# Refining a nanobody against cytochrome c551

The target is cytochrome c551 from Thermoactinomycetaceae, a member of a family of heme-bearing electron carriers. Its site combines a helical patch with neighbouring loops rich in glycine and other small residues.

Target sequence: MRKGWGFAAGVLLLLAACAPQQGQEQNSEPASPKTVYNNNCASCHGGNLEGGAGPSLKKVGNRYSAKDIEQVIQNGKGQMPAQNQLSDQERSKLASWLAEKK

Starting nanobody: QVQLVESGGGLVQAGGSLRLSCAASGSISSFLVTGWYRQAPGKQRELVAAISREGKPNYADSVKGRFTLSRDNAKNTVYLQMNSLKPEDTAVYYCNVVYRRNYWGQGTQVTVSS

A model of the two together, with the target as the first chain:
């Protein structure tokens, strides 16, 4: 289907010459918080937030605000490595989504 | 730097079994988490199974009871035993480790025919 092609219109500044990730930025949404979680966090915290190598996150919003969670994601904590591969938007949306888990 | 090499993929009929292997260039006892993801055509990559340094596994709901993750520290190898395979399990399977950062293998194709 055509929906994955919508990113072709975003090359106004010619910066794409060397950074052709080309993103799906024009009509593409950033990956959902659940998708970001599944790709970056679930191996440690479980596919259903139940925990594993890291603690359960099912109720993490009861103890941490979205801002607190964002700092942990950005900087890491203890054995949890920083998640520097996430964009600012991905990190913020993920942190807000996790803060809703009470 | 960690390098990961997957093997064991292939074509299998529904109900069959495969065992995937992931050989690591570093000591797997040092990794925080080792596991497998998969990406089916047209879908986003998803966690299949992961095992902590302490040996605590976790599995996606869709594979619980059918897939078993294990590791052999002496061979620096992680295994995914996949039983009772379904066409929905068709995907590229990626080995993943978390050490100081995420490392990924190149992937191995698993195709389950009906």
């Amino acid at each position: 289907m055509r929906k994955g092609w919508g990113f072709a219109a975003g090359v106004l500044l010619l910066l794409a010459a060397c950074a052709p990730q080309q993103g799906q930025e024009q009509n593409s949404e950033p990956a959902s918080p659940k998708t970001v979680y599944n790709n970056n966090c679930a191996s440690c915290h479980g596919g259903n937030l139940e925990g594993g190598a890291g603690p359960s996150l099912k109720k993490v919003g009861n103890r941490y605000s979205a801002k607190d969670i964002e700092q942990v994601i950005q900087n890491g904590k203890g054995q949890m490595p920083a998640q520097n591969q996430l964009s600012d938007q991905e990190r913020s949306k993920l942190a807000s989504w996790l803060a809703e888990k009470k | 730097q960690v390098q990961l090499v997957e093997s064991g993929g292939g074509l299998v009929q529904a109900g069959g079994s495969l065992r995937l292997s992931c050989a690591a260039s570093g000591s797997i006892s040092s990794f925080l988490v080792t596991g497998w993801y998969r990406q089916a055509p047209g879908k986003q990559r998803e966690l299949v199974a992961a095992i902590s340094r302490e040996g605590k596994p976790n599995y996606a709901d869709s594979v619980k009871g059918r897939f078993t993750l294990s590791r052999d520290n002496a061979k620096n190898t992680v295994y995914l035993q996949m039983n009772s395979l379904k066409p929905e399990d068709t995907a590229v399977y990626y080995c993943n480790v978390v050490y100081r950062r995420n490392y990924w293998g190149q992937g191995t194709q698993v195709t389950v025919s009906s």

Every structure and binding outcome here comes from computation, and none from an assay. Residues are numbered sequentially along each chain, without an antibody numbering scheme.

At the start, the binder's V33 in CDR1 rests on target S43 and C44, framework L47 on A42 and S43, A50 in CDR2 on S43, and V98 in CDR3 on P81. Each candidate is built from the running best, initially this design, and compared with it.

## N96R and N102K

Predicted binding strength for the N96R, N102K variant is lower than for the running best. In the binder's CDR3, N96 has no lasting contact and N102 only grazes target Q83 and Q85. With two long, positive side chains there, the candidate cannot be placed reliably, and neither change can be singled out.

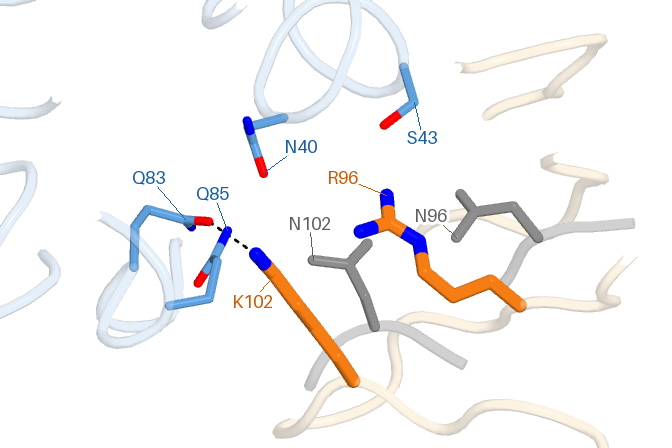
N96R and N102K near target N40, S43, Q83 and Q85, with old side chains gray, new ones orange and target residues blue. These views use one predicted model apiece and draw its polar contacts as dashes; a bond that most other predictions lack is treated as absent in the text.

## S52R and R53D

Modeling suggests that, upon S52R and R53D, the binder loses affinity for the target. These CDR2 residues originally brush target A53 and Q79, respectively. The candidate has no dependable binding position, perhaps because of added bulk at 52 or reversed charge at 53.

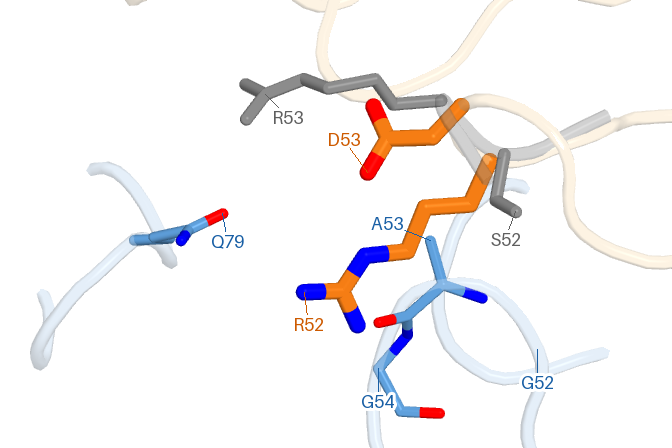
S52R and R53D, laid onto the earlier pose, with target G52, A53 and Q79.

## S52E and R100Y

The binder bearing S52E and R100Y is predicted to stick less well than the running best. Its S52 lightly touches target A53, and R100 in CDR3 skims P81. The new arrangement is uncertain, though glutamate may be too large or too charged to sit beside the target's alanine.

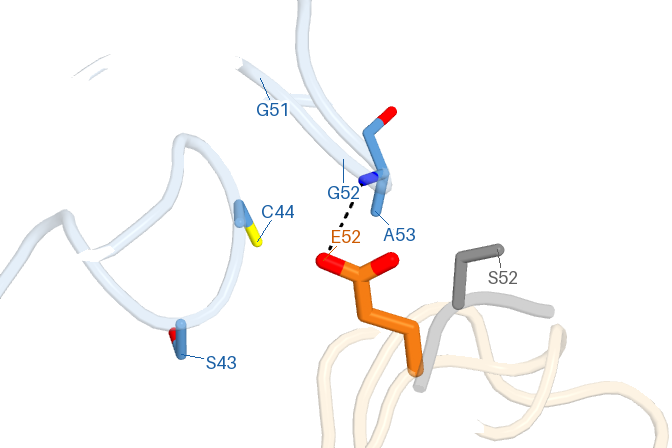
S52E with target S43, C44, G52 and A53.

## L32I

Carrying L32I, the binder forms a modelled interaction that roughly matches that of the running best. Its L32, in CDR1, grazes target A53 and Q79. Isoleucine keeps the same size and oily character, but its contacts cannot be trusted in this model. The starting design stays.

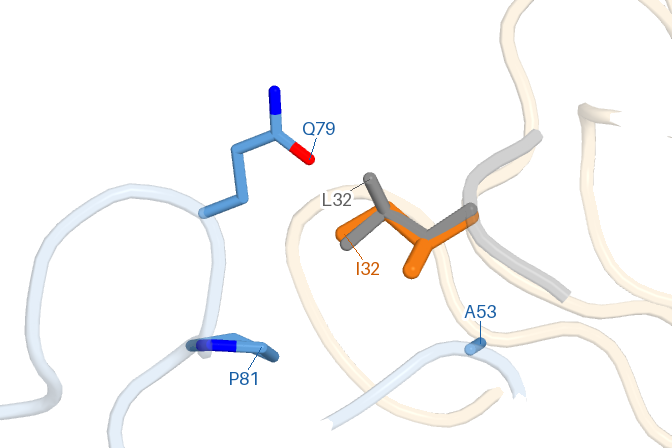
L32I with target A53, Q79 and P81.

## K56R and R100I

With K56R and R100I, binding is expected to stay about level with the running best. In CDR2, K56 has no steady partner, whereas arginine hydrogen-bonds to the backbone of target G52. Isoleucine at binder position 100 gives up the faint touch on P81, and the binder shifts. A new hydrogen bond need not bring a net gain, and neither change is kept.

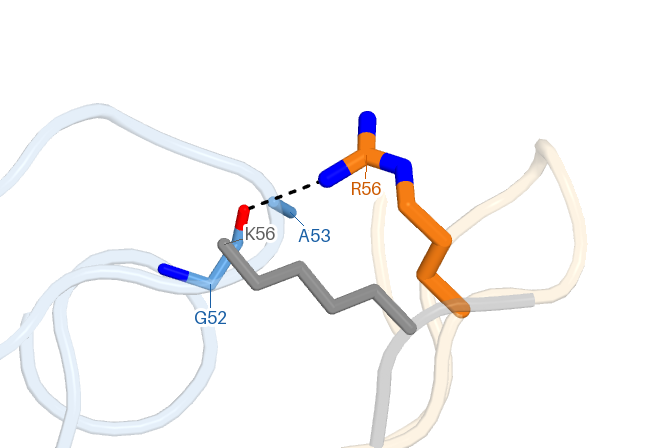
K56R with target G52 and A53.

## V33Q and N96A

The V33Q, N96A variant is predicted to be less able to bind. The binder's V33 sits against target S43 and C44, while N96 makes no steady contact. No reliable complex emerges, possibly because the longer, polar glutamine fits poorly in valine's place, although N96A may contribute.

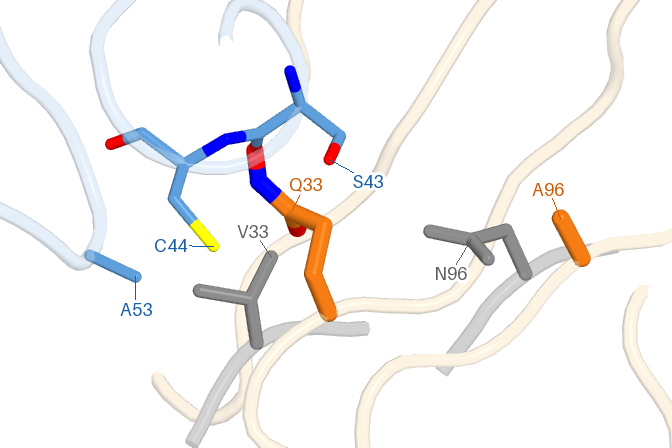
V33Q and N96A with target S43, C44 and A53.

## L32M and N58Q

Computed binding strength for L32M with N58Q seems level with the running best. Methionine at binder position 32 settles against target A53 and Q79, which leucine only grazes. In CDR2, glutamine turns the light contacts of N58 into hydrogen bonds with the backbone of target A42 and S43. These closer contacts bring no clear predicted benefit, so the starting design remains.

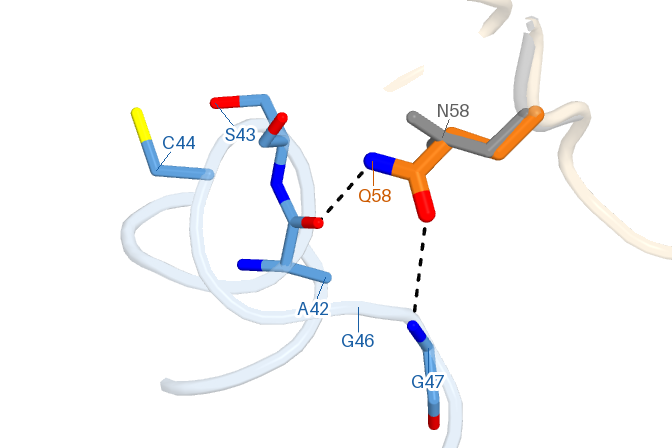
N58Q, with the old binder laid onto the new pose, near target A42, S43, G46 and G47.

## V33A and N102Q

Modeling suggests that, upon V33A and N102Q, the binder gains affinity. Alanine at 33 keeps valine's contact with target S43 but releases C44. Glutamine at 102 trades asparagine's faint contacts with target Q83 and Q85 for hydrogen bonds to N40 and the backbone of N39. Its extra reach, a closer fit around alanine, or both could explain the gain. Both changes enter the running best.

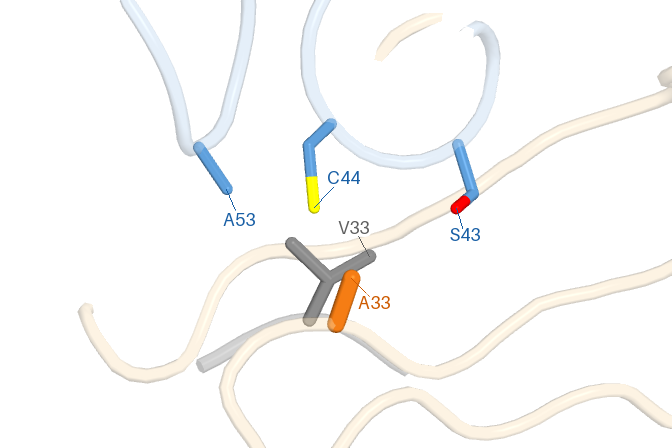
V33A with target S43, C44 and A53.

## A50H

The binder bearing A50H is predicted to stick far worse than the running best. Its A50 lies directly against target S43, and with histidine there the complex has no convincing arrangement. This lone change suggests that a space suited to a methyl group cannot take a ring.

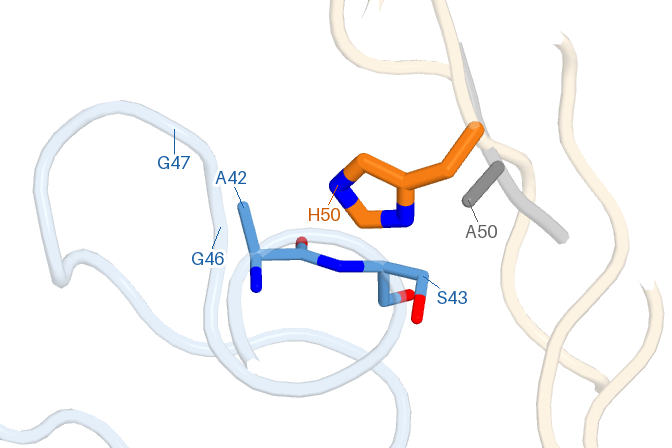
A50H with target A42, S43, G46 and G47.

## L32G and Y99H

Carrying L32G and Y99H, the binder forms a much weaker modelled interaction. In the running best, L32 now leans on target P81, which Y99 in CDR3 just brushes. The candidate's placement is unresolved. Glycine removes the side chain that covers the proline, a plausible cause, though Y99H is not tested separately.

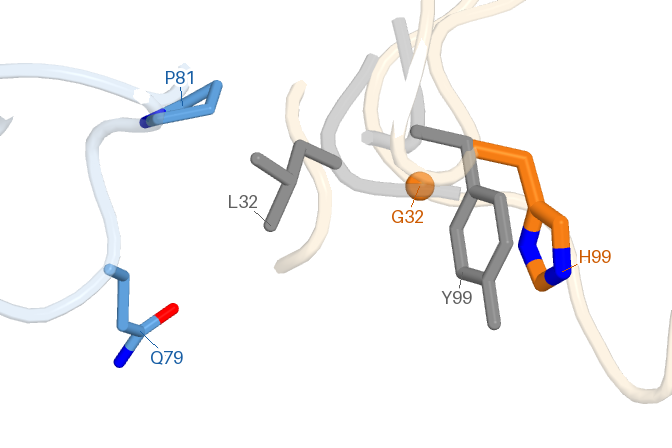
L32G and Y99H, laid onto the earlier pose, with target Q79 and P81.

## L32I with A33 and Q102 in place

When L32I is tried on this newer background, binding is expected to stay about level. Isoleucine rests on target P81 just as leucine does, suggesting that either branched hydrocarbon suits the proline ring. Leucine is retained.

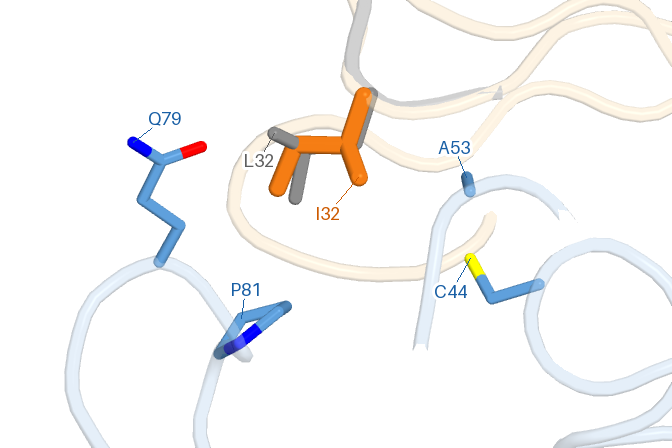
L32I with target A53, Q79 and P81.

## L32F and K56D

The L32F, K56D variant is predicted to leave the binder less able to bind. Phenylalanine replaces the leucine on target P81, and aspartate replaces a lysine that skims target G52. With no trustworthy structure, an oversized ring and a reversed charge both remain possible explanations.

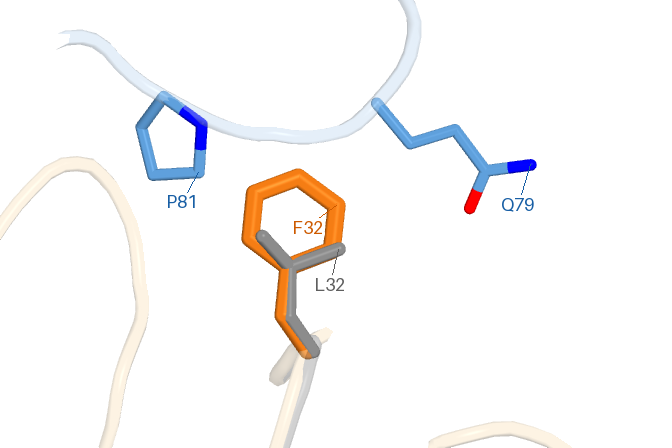
L32F, laid onto the earlier pose, with target Q79 and P81.

## L32S

Predicted binding strength for L32S is far lower than for the running best. The binder's leucine covers target P81, and the serine version finds no well-defined position. Because this change comes alone, it is good evidence that position 32 needs more nonpolar bulk than serine offers.

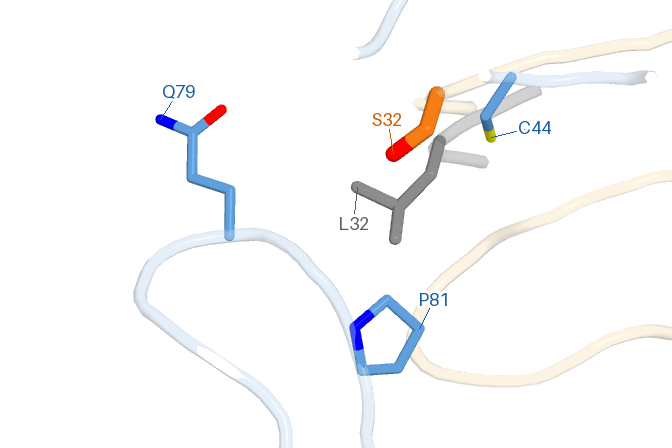
L32S with target C44, Q79 and P81.

## N96I

Modeling suggests that, upon N96I, the binder gains a great deal of affinity. Asparagine and isoleucine both only graze target S43, so direct contact does not explain this. Elsewhere, the binder's framework Y37 comes to rest on target N38, and Q102 swaps its hydrogen bond with N40 for one with S43. Isoleucine may steady the base of CDR3 and so reposition its neighbours. N96I joins the running best.

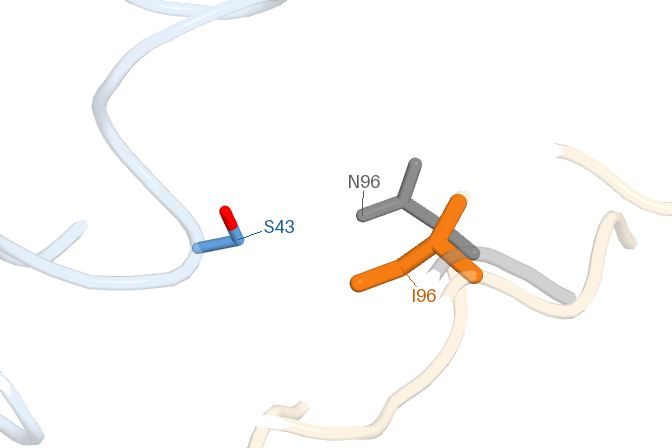
N96I with target S43.

## S52T and K56L

The binder bearing S52T and K56L is predicted to stick far worse. Serine at 52 now lies against target A53, and threonine touches G52 as well. Leucine at 56 loses lysine's light contact with G52, and the binder's framework D61 loses its hydrogen bond to target N48. The pair may nudge CDR2 out of place, despite threonine's extra contact.

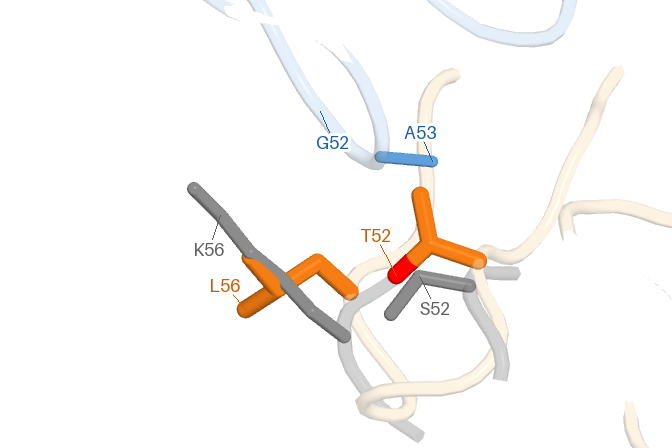
S52T and K56L with target G52 and A53.

## A50N and S52I

Carrying A50N and S52I, the binder forms a far weaker computed interaction. Its A50 and S52 fit against target S43 and A53, respectively. Both replacements are larger and no credible complex results, which is consistent with crowding at either position.

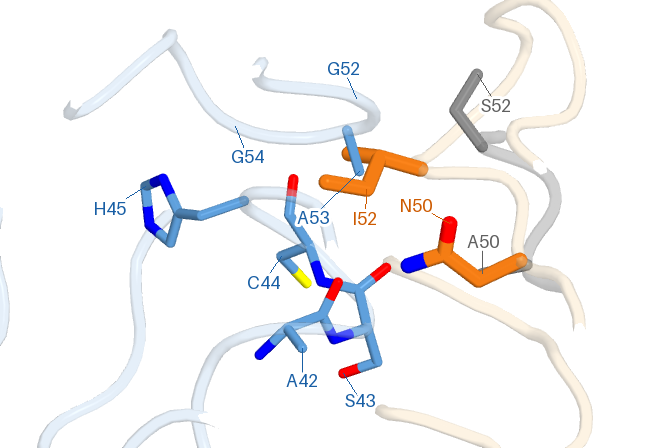
A50N and S52I, laid onto the earlier pose, with target S43, C44, G52 and A53.

## L32A and N58H

With L32A and N58H, binding is expected to decrease sharply. The binder's L32 covers target Q79 and P81, whereas alanine merely brushes A53. Its N58 hydrogen-bonds to target E50 and the G51 backbone, whereas histidine simply leans on G52.

Binder W104 gains contact with target N39, but Y37 loses its own contact there, and the bond from D61 to target N48 disappears. Lost packing and lost hydrogen bonds probably both matter.

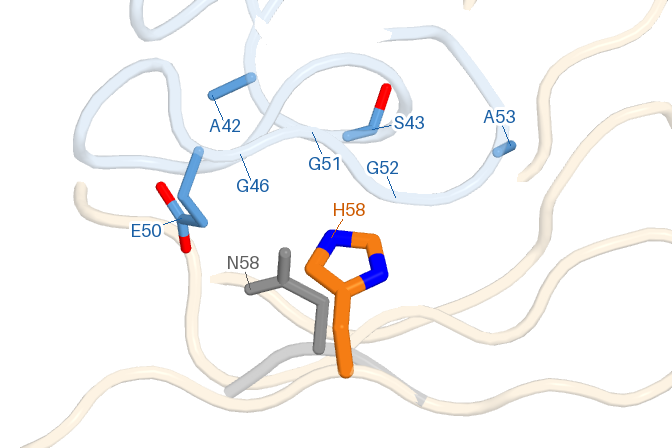
N58H with target E50, G51 and G52.

## A50I and I96M

The A50I, I96M variant is predicted to be much less able to bind. Both binder positions face target S43, with A50 pressed against it and I96 scarcely touching. The candidate cannot be positioned with any certainty. Enlarging position 50 again accompanies a large loss, though giving up I96 may also hurt.

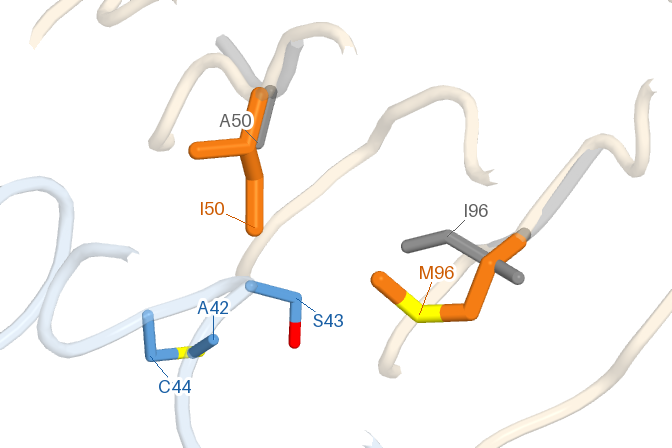
A50I and I96M, laid onto the earlier pose, with target A42, S43 and C44.

## P57T and Y99K

Predicted binding strength for P57T with Y99K is higher than for the running best. In CDR2, neither proline nor threonine at 57 holds a steady contact, and lysine at 99 grazes target P81 as tyrosine does. The binder's K56, however, now settles onto target G52. Removing proline might let the loop relax, but neither change is isolated. Both are kept.

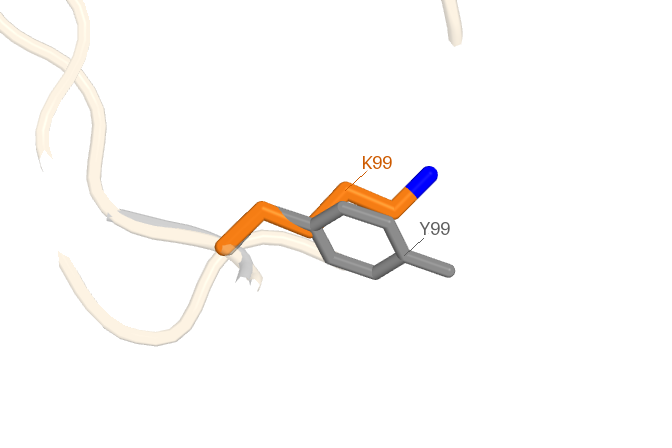
Y99K, with no target residue close enough to be drawn.

## The resulting design

The best design overall carries V33A, P57T, N96I, Y99K and N102Q. It is predicted to bind far better than the starting nanobody, and its interface is modelled with confidence.

Final nanobody: QVQLVESGGGLVQAGGSLRLSCAASGSISSFLATGWYRQAPGKQRELVAAISREGKTNYADSVKGRFTLSRDNAKNTVYLQMNSLKPEDTAVYYCIVVKRRQYWGQGTQVTVSS

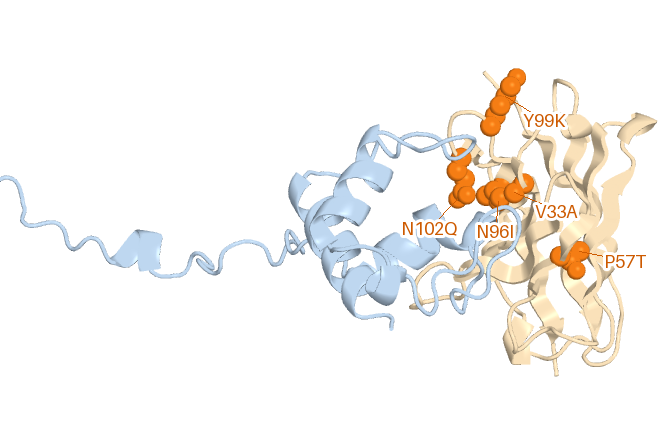
The whole final complex, with the target pale blue, the binder pale orange and side chains that differ from the start as orange spheres.

## What this target wants from a binder

The predictions favor a close, mostly nonpolar fit around target A42, S43 and C44, supplied by binder L47, A50 and V98. Against target Q79 and P81, they favor a medium-sized aliphatic residue at 32, such as leucine or isoleucine. Beside the glycine-rich loop, small S52 meets target A53 and K56 lies on G52.

Hydrogen bonds surround this core. Binder N58 reaches target E50 and G51, D61 reaches N48, R53 reaches Q79, and Q102 reaches N39 and S43. Framework Y37 and Q44 bond to target N38 and T35, although these two positions are never varied. Isoleucine at 96 is favored despite its slight contact, while A33 with Q102, and T57 with K99, are supported only as pairs.

The predictions argue against enlarging binder position 50 or placing a small residue at 32. Larger residues at 52, and aspartate or leucine at 56, also look risky, though each appears only alongside another change.